A lysine on one strand of the target, a DUF493 domain-containing protein from an unclassified Desulfuromonas, places a positive charge in a site rich in leucines and aromatic rings. The binder is a 118-residue nanobody.

Target sequence: MMSKGDELLDFPCDYMFKAVGPAAIDEQFQQRVIAAVRRVVDVPVDGVKLRESSGKAYLAVTVLVRLVNRDQLERIYAELRGLEGLKFLL

Starting binder sequence: QVQLQESGGGLVQAGGSLRLSCAASGYTSGIINTGWYRQAPGKEREFVAAINFLGLTMYADSVKGRFTISRDNAKNTVYLQMNSLKPEDTAVYYCAAELISRPGIEYWGQGTQVTVSS

The predicted pose of the binder on its target:
Amino acid sequence: MMSKGDELLDFPCDYMFKAVGPAAIDEQFQQRVIAAVRRVVDVPVDGVKLRESSGKAYLAVTVLVRLVNRDQLERIYAELRGLEGLKFLL
Amino acid sequence: QVQLQESGGGLVQAGGSLRLSCAASGYTSGIINTGWYRQAPGKEREFVAAINFLGLTMYADSVKGRFTISRDNAKNTVYLQMNSLKPEDTAVYYCAAELISRPGIEYWGQGTQVTVSS
């Protein structure tokens, strides 16, 4: 069952995804996150924020997008859950 | 601006329980993520648990099965139920919120002390 939060969204809306994974020198995790979201919706350059966690072991990738329907929300979560290296997803 | 205030900390024996509260006030309508972090003396602050606008939750491996995060929207309050407490859980616990309008920026409370005696 989807969370009760499903019924709180009024589309179209802005929505923020936050994915945490390895902070690699080659930036592969952040590119995988961006590409996954872009398979579903446009991701503007200024809609992506990066923050390294303590010791530079992890990277939090925040992606702000415009969603026009629930299908986009669900497809983006499905794409992100499958990413190699994903530690946390909000 | 948003202000966060933690409460519910205290002294408890190992195996006991505490419930922490994180009450939000001010500009609360834009909060999309709320989380709990903890810091023991001489250690780095570490992630404990988080809940997002949709009610999705995540937990650090060290607390899974023992801690539960929840939210009461009517009170603008996020809770951390801590069961089966261990001396290793001793720390100052902080809540932090992230606003949709300020991605990557976290707003922090002042912290509440949790002490677990053996």
């Amino acid at each position: 069952m989807m969370s009760k939060g499903d019924e709180l969204l009024d589309f179209p809306c802005d929505y923020m995804f936050k994915a945490v994974g390895p902070a690699a020198i080659d930036e592969q995790f952040q590119q995988r996150v961006i590409a996954a979201v872009r398979r579903v919706v446009d991701v503007p350059v200024d809609g992506v924020k990066l923050r390294e966690s303590s010791g530079k072991a992890y990277l939090a990738v925040t992606v702000l997008v415009r969603l026009v329907n629930r299908d986009q929300l669900e497809r983006i979560y499905a794409e992100l859950r499958g990413l190699e290296g994903l530690k946390f997803l909000l | 601006q948003v202000q966060l205030q933690e409460s519910g900390g205290g002294l408890v024996q190992a195996g006991g329980s505490l419930r922490l509260s994180c009450a939000a006030s001010g500009y609360t309508s834009g909060i999309i993520n709320t989380g709990w972090y903890r810091q023991a003396p001489g250690k780095e602050r570490e992630f404990v648990a988080a809940i997002n606008f949709l009610g999705l939750t995540m937990y650090a491996d060290s607390v899974k099965g023992r801690f539960t995060i929840s939210r009461d929207n009517a009170k603008n309050t996020v809770y951390l139920q801590m069961n089966s407490l261990k001396p290793e859980d001793t720390a100052v616990y902080y809540c932090a919120a992230e606003l949709i309008s300020r991605p990557g920026i976290e707003y922090w409370g002042q912290g509440t002390q949790v002490t677990v005696s053996s």

All structures and changes in binding here come from computation, not from measurement. Numbering runs sequentially along each chain and follows no antibody scheme.

At the start, that lysine, target Lys18, forms a salt bridge with Glu98 in the binder's CDR3, while CDR2 lies against target Leu8, Leu9, Tyr77, Phe88 and Leu90. Each mutant is made from, and compared with, the best design so far, called the parent. Replacements are always in the binder, and the residues they touch belong to the target.

The first mutant is Pro103→Gly in CDR3, where the proline rests on target Leu64. Under this replacement, predicted binding is essentially unaffected, and the parent stays. Glycine only grazes Leu64, while binder Ile100 picks up target Asp14. The proline ring probably contributes little.

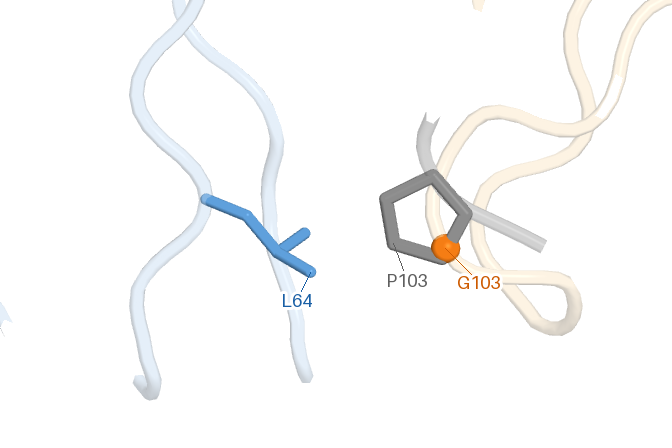
Pro103→Gly beside target Leu64, with the old binder overlaid on the new pose, the old side chain gray, the new residue orange and the target's residues blue. Only one of the repeated predictions is pictured each time, with dashes for its possible hydrogen bonds; the text follows the consensus of the predictions, so the two can differ.

Glu98→Leu replaces the CDR3 carboxylate paired with target Lys18. Predicted affinity is sharply down. No reliable pose emerges, so there are no new contacts to read, but leucine presumably leaves the lysine without a countercharge.

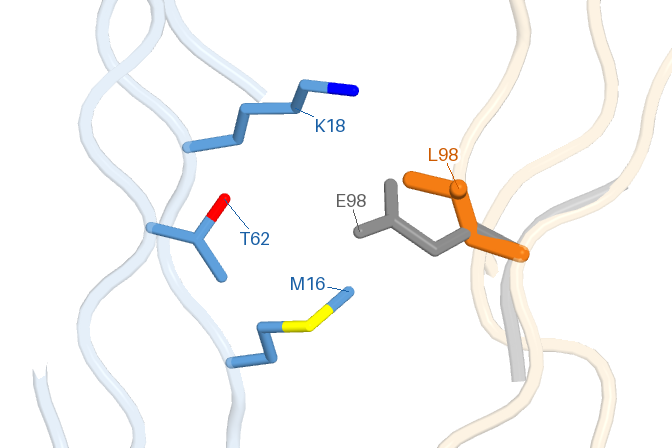
Glu98→Leu laid onto the parent's pose, with target Met16, Lys18 and Thr62.

Pro103→Phe puts an aromatic ring where proline meets target Leu64. With it, the target is expected to be held more tightly, and this mutant becomes the parent. Phe103 reaches target Met16, Gly47, Val48, Lys49, Thr62 and Leu64, likely covering nonpolar surface that proline and glycine leave open. Elsewhere, binder Lys64 gains target Phe88 and binder Ile100 gains Asp14, while binder Phe53 leaves Leu8.

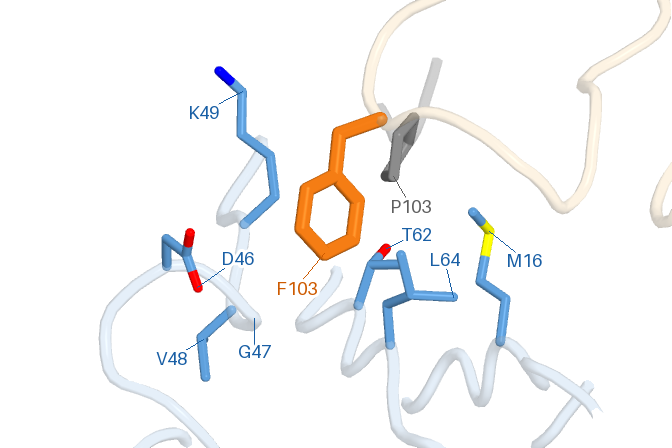
Pro103→Phe among target Met16, Gly47, Val48, Lys49, Thr62 and Leu64.

Leu56→Met and Tyr59→Phe come together in CDR2, where the leucine touches target Tyr77 and Leu90 and the tyrosine skims Phe88. Following these replacements, the binder is predicted to bind more strongly, and both are carried forward. Met56 adds target Leu89, Phe59 remains marginal, and binder Lys64 and Glu98 lose their packing against Phe88 and Met16, respectively. Flexible methionine may fit this patch better, though neither replacement is tested alone.

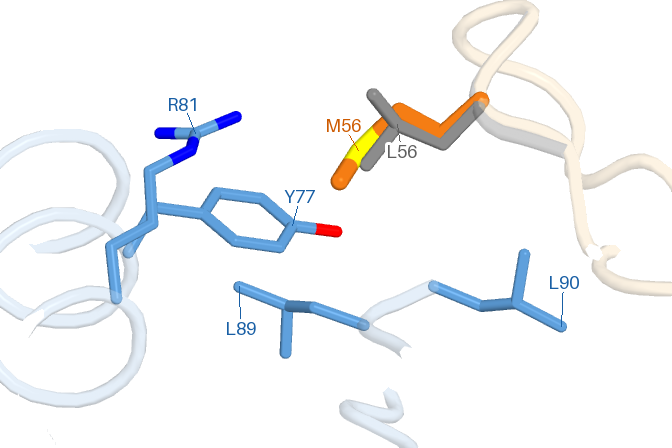
Leu56→Met with target Tyr77, Arg81, Leu89 and Leu90.

Met58→Phe changes a CDR2 side chain lying across target Val20, Phe88 and Leu90. Under it, modelled binding is far worse. The binder shifts, taking Phe58 to target Tyr77 and Leu89 and pulling binder Asn52 and Met56 off Leu90. A rigid ring apparently cannot follow the surface as methionine does, and new contacts elsewhere do not compensate.

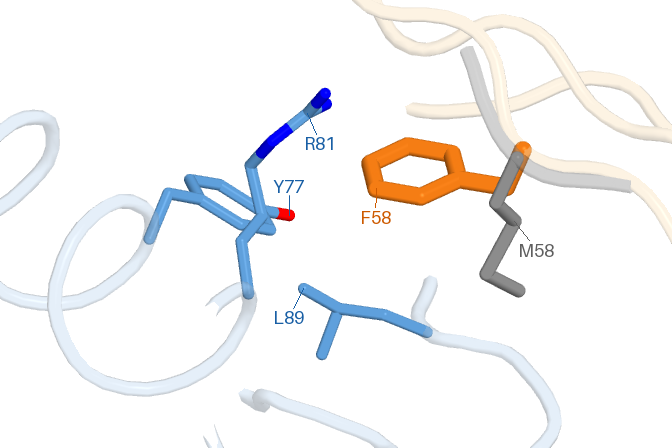
Met58→Phe near target Tyr77, Arg81 and Leu89, with the parent overlaid on the new pose.

Met58→Phe is next paired with Phe59→Ile, altering both the methionine on target Val20, Phe88 and Leu90 and the ring that brushes Phe88. Computed affinity drops steeply. The pose moves again, with Phe58 on target Tyr77, Leu89 and Leu90 and Ile59 lacking a steady partner. Phe58 alone does similar damage, so it is probably explanation enough.

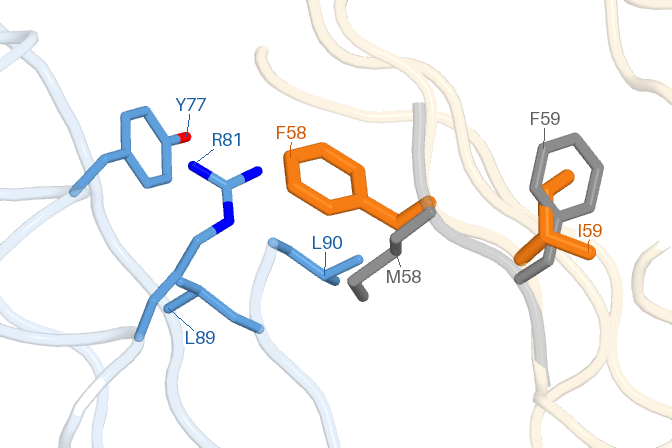
Met58→Phe and Phe59→Ile with target Tyr77, Arg81, Leu89 and Leu90, the parent overlaid.

Gly104→Val and Glu106→Gly alter CDR3, where the glycine lightly touches target Lys49 and the glutamate forms a salt bridge with Arg51. Should both be adopted, the target is expected to be held far more weakly. The binder repositions, Val104 still only grazes Lys49, and Gly106 makes no lasting contact. Losing the charge pair is a plausible cost, but this mutant cannot separate the two replacements.

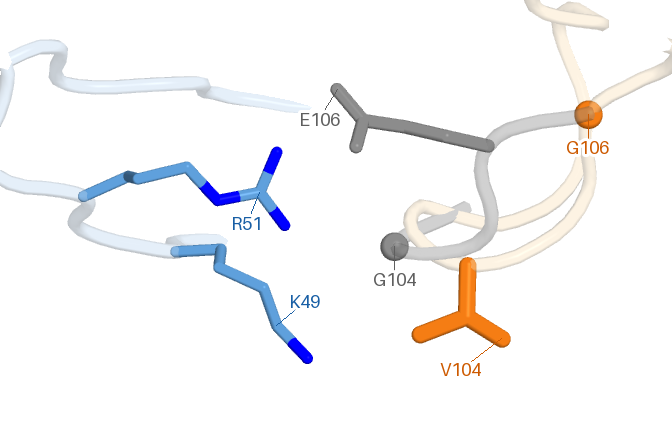
Gly104→Val and Glu106→Gly with target Lys49 and Arg51.

Ala50→Ser adds a hydroxyl to a CDR2 residue that just reaches target Leu90. Following it, predicted binding is much weaker, and no dependable pose is found. So faint a contact does not explain the loss, though the hydroxyl may be enclosed without a hydrogen-bond partner.

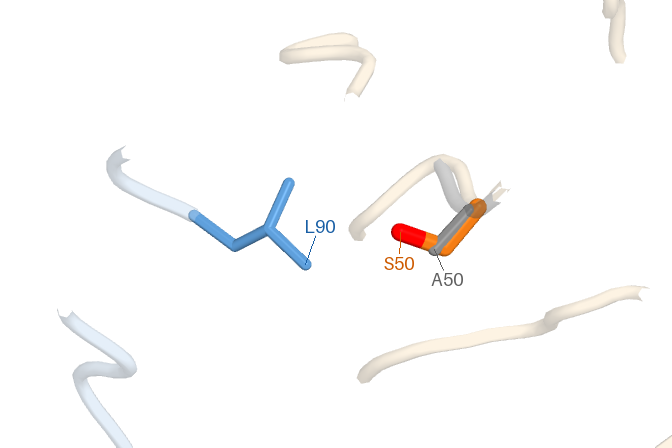
Ala50→Ser laid onto the parent's pose beside target Leu90.

Met56→Asp puts an acid where methionine lies against target Tyr77, Leu89 and Leu90. Under this replacement, computed binding is far worse. The binder cannot be placed with confidence. Leucine and methionine both suit this greasy patch, whereas a short carboxylate would likely shed water and gain little in return.

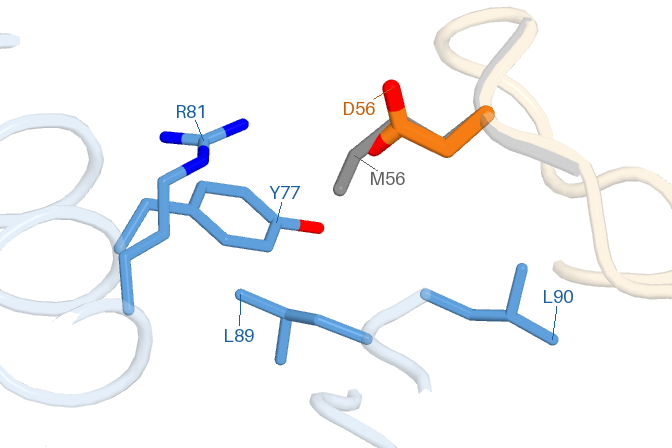
Met56→Asp laid onto the parent's pose, with target Tyr77, Arg81, Leu89 and Leu90.

Glu98→Lys reverses the charge that pairs with target Lys18. Predicted affinity is down. Lys98 leans on target Met16 but sits near the like charge of Lys18, and binder Met56 loses Leu90. Taken with the leucine mutant, this suggests that the negative charge is what matters at position 98.

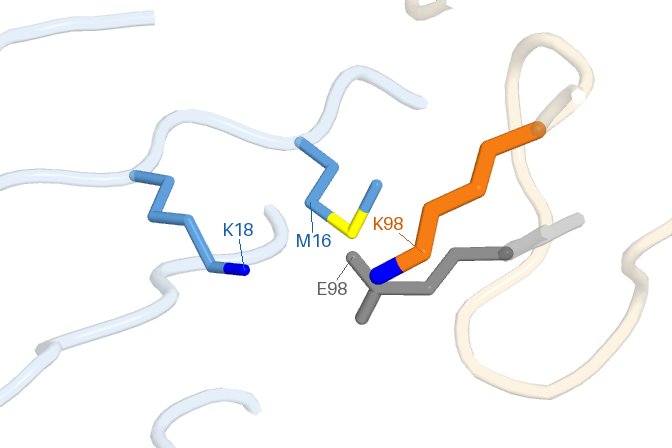
Glu98→Lys with target Met16 and Lys18.

Phe103→Gly removes the ring spanning target Met16, Gly47, Val48, Lys49, Thr62 and Leu64. Without it, the target is expected to be held more weakly. Gly103 makes a backbone hydrogen bond to Lys49, and binder Phe53 regains target Leu8, but these seem a poor trade for the ring's broad packing.

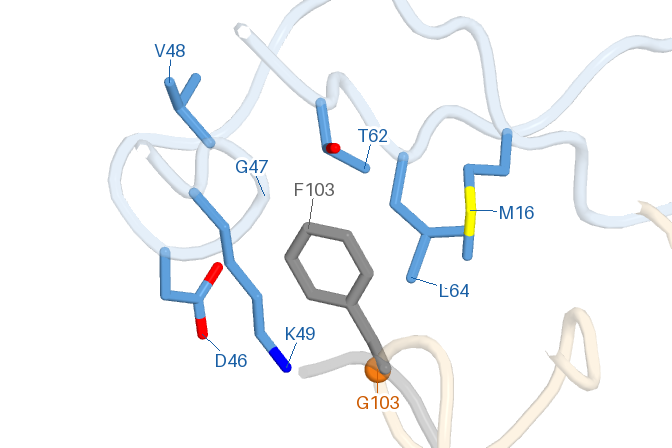
Phe103→Gly among target Met16, Gly47, Val48, Lys49, Thr62 and Leu64.

Asn33→Gln lengthens a CDR1 side chain at the fringe of target Met16, Lys18 and Leu90. Following this change, the modelled binder binds more weakly. Gln33 lies against Lys18 and hydrogen-bonds to it, yet binder Ile32 loses target Tyr15 and binder Leu54 loses Tyr77. The added polar contact may come at the price of more valuable nonpolar ones.

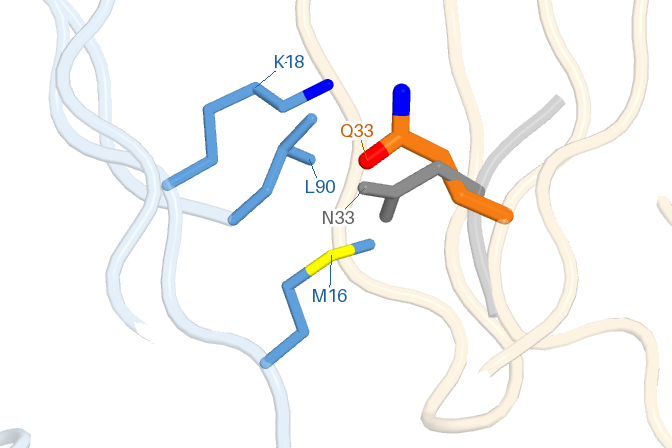
Asn33→Gln with target Met16, Lys18 and Leu90.

Asn33→Pro replaces the same asparagine, with its light touch on target Met16, Lys18 and Leu90. Under proline, predicted binding is worse. Pro33 has no stable contact, the pose changes, and binder Ile32 comes off target Tyr15 and Met16. Both replacements at position 33 disturb Ile32, so asparagine may help to seat its neighbour.

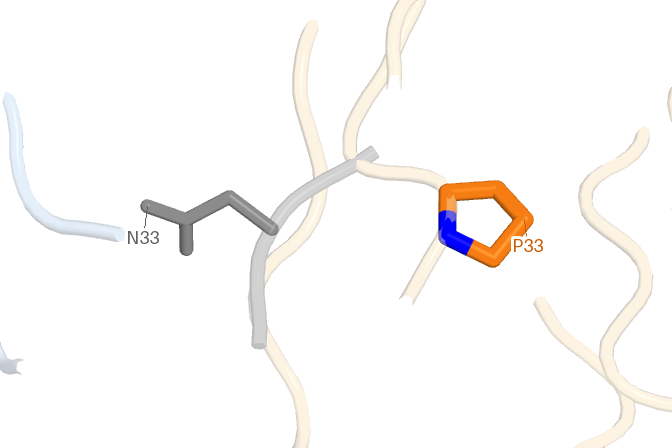
Asn33→Pro, with the parent overlaid on the new pose.

Gly104→Val now appears alone, at the glycine that skirts target Lys49. Computed affinity falls. Val104 takes up target Met16, while binder Ile32 and Phe103 lose it and Phe103 also leaves Gly47. Valine seems to crowd out better contacts. The loss is smaller than in the pairing with Glu106→Gly, which suggests that the salt bridge to target Arg51 also counts.

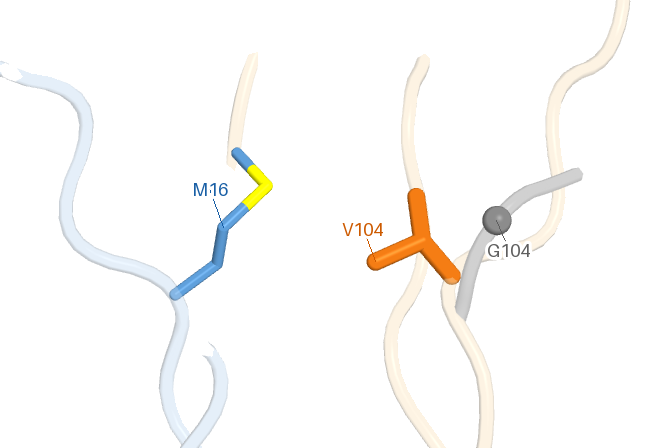
Gly104→Val beside target Met16, with the parent overlaid on the new pose.

Asn52→Ile and Phe103→Leu change a CDR2 residue resting on target Leu90 and the ring covering the patch around Met16 and Leu64. Should the pair be adopted, the predicted hold on the target will be far weaker. No trustworthy pose results. Lost polarity at 52 or reduced reach at 103 could each be responsible.

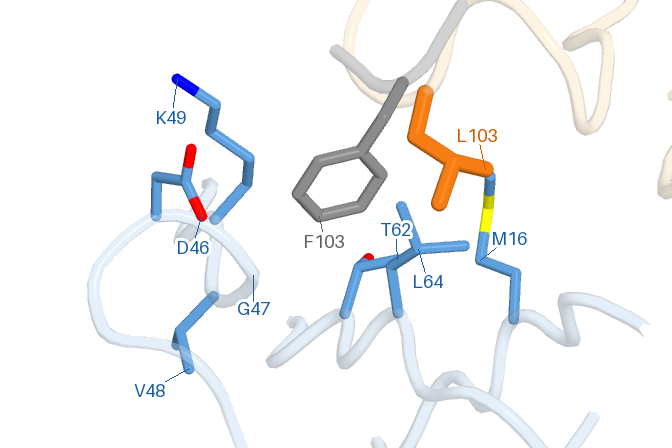
Phe103→Leu laid onto the parent's pose, with target Met16, Val48, Lys49, Thr62 and Leu64.

Met58→Trp and Phe103→Tyr enlarge the side chain on target Val20, Phe88 and Leu90 and the ring on the Met16 and Leu64 patch. Following both, modelled binding is much weaker. In a shifted pose, Trp58 meets target Phe88 and Leu89, while Tyr103 scarcely reaches Met16 and Leu64. The shift recalls Met58→Phe and may reflect bulk at 58, but the tyrosine's share is unknown.

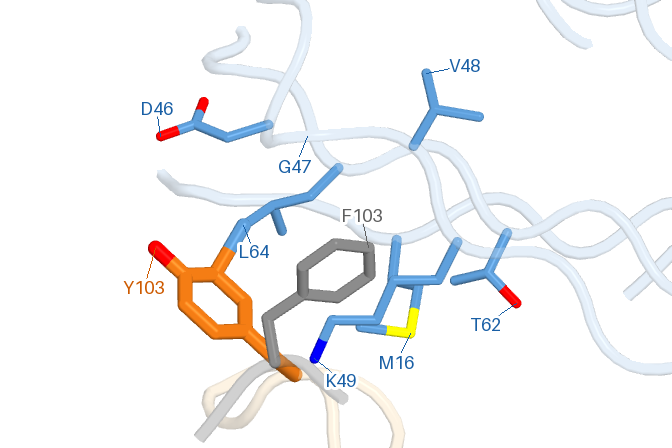
Phe103→Tyr, from the mutant with Met58→Trp, with target Met16, Lys49, Thr62 and Leu64.

Phe59→Tyr and Phe103→His restore the starting residue at the edge of target Phe88 and exchange the ring on the Met16 and Leu64 patch for imidazole. Under these replacements, predicted binding is far worse. The binder moves, and neither new residue keeps a steady contact. An earlier parent accommodates Tyr59, so the smaller, more polar histidine is the likelier cause, although it is not isolated.

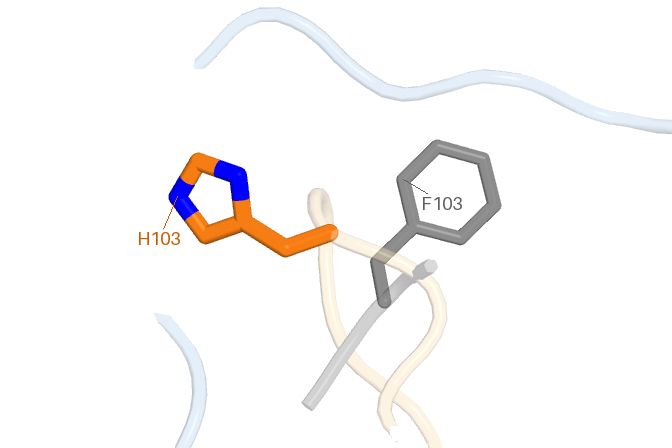
Phe103→His, with the parent overlaid on the new pose.

Phe53→Leu trims a CDR2 side chain that touches target Leu9 and Tyr15. Predicted affinity is up, and this mutant becomes the parent. Leu53 keeps only Leu9, and binder Met58 loses target Val20. The contacts do not account for the gain; a smaller side chain may simply let the loop settle more easily.

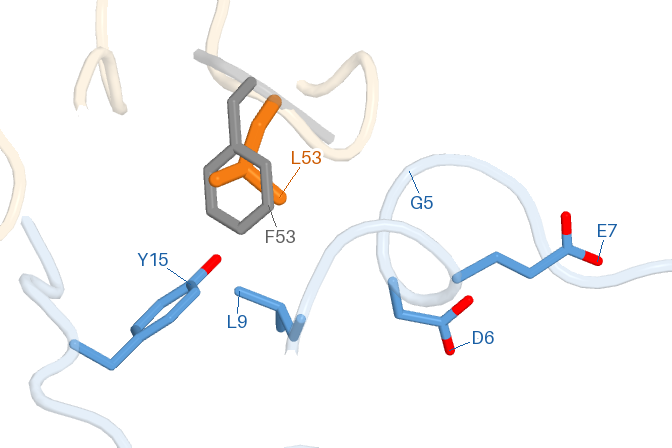
Phe53→Leu with target Gly5, Asp6, Glu7, Leu9 and Tyr15.

Asn52→Leu and Phe103→Tyr replace an amide that, in this parent, hydrogen-bonds to target Tyr77 and touches Leu90, along with the ring on the Met16 and Leu64 patch. With both adopted, the target is expected to be held far more weakly. The mutant has no convincing pose. Leucine cannot make the amide's hydrogen bond, and tyrosine's hydroxyl may fit poorly, but their effects cannot be told apart.

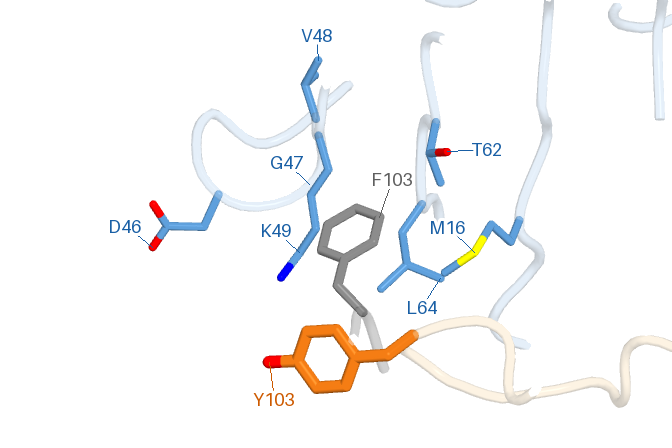
Phe103→Tyr, from the mutant with Asn52→Leu, with target Met16, Lys49, Thr62 and Leu64.

The best design overall carries Phe53→Leu, Leu56→Met, Tyr59→Phe and Pro103→Phe. It is predicted to bind far better than the starting nanobody, and its interface is modelled with confidence.

Final binder sequence: QVQLQESGGGLVQAGGSLRLSCAASGYTSGIINTGWYRQAPGKEREFVAAINLLGMTMFADSVKGRFTISRDNAKNTVYLQMNSLKPEDTAVYYCAAELISRFGIEYWGQGTQVTVSS

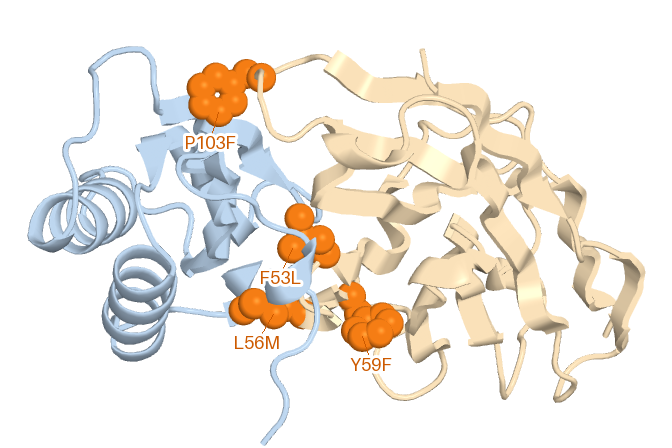
The final complex, with the target pale blue, the binder pale orange and the side chains that differ from the start as orange spheres.

The predictions favor a binder that covers two largely nonpolar patches and meets the nearby positive charges with acids. In CDR3, they favor phenylalanine at 103, spread over target Met16, Gly47, Val48, Lys49, Thr62 and Leu64, with glycine beside it at 104. In CDR2, they favor flexible nonpolar side chains, Met56 and Met58, across target Tyr77, Phe88, Leu89 and Leu90, along with leucine at 53 against Leu9. Binder Glu98 pairs with target Lys18, the best-supported charge pair, and Glu106 with Arg51.

The final model also has binder Asn52 hydrogen-bonded to target Tyr77, though that position is never changed alone. The salt bridge from framework Asp61 to target Lys87 and the packing of binder Ile32, Leu54 and Ile100 are present but untested.

The predictions argue against removing or reversing the charge at binder position 98, an acid at 56, an aromatic ring at 58 and valine at 104. They also favor keeping binder Ala50 and Asn33, which hardly touch the target yet tolerate none of the replacements tried. A new contact is of little predicted value here when it displaces the packing around it.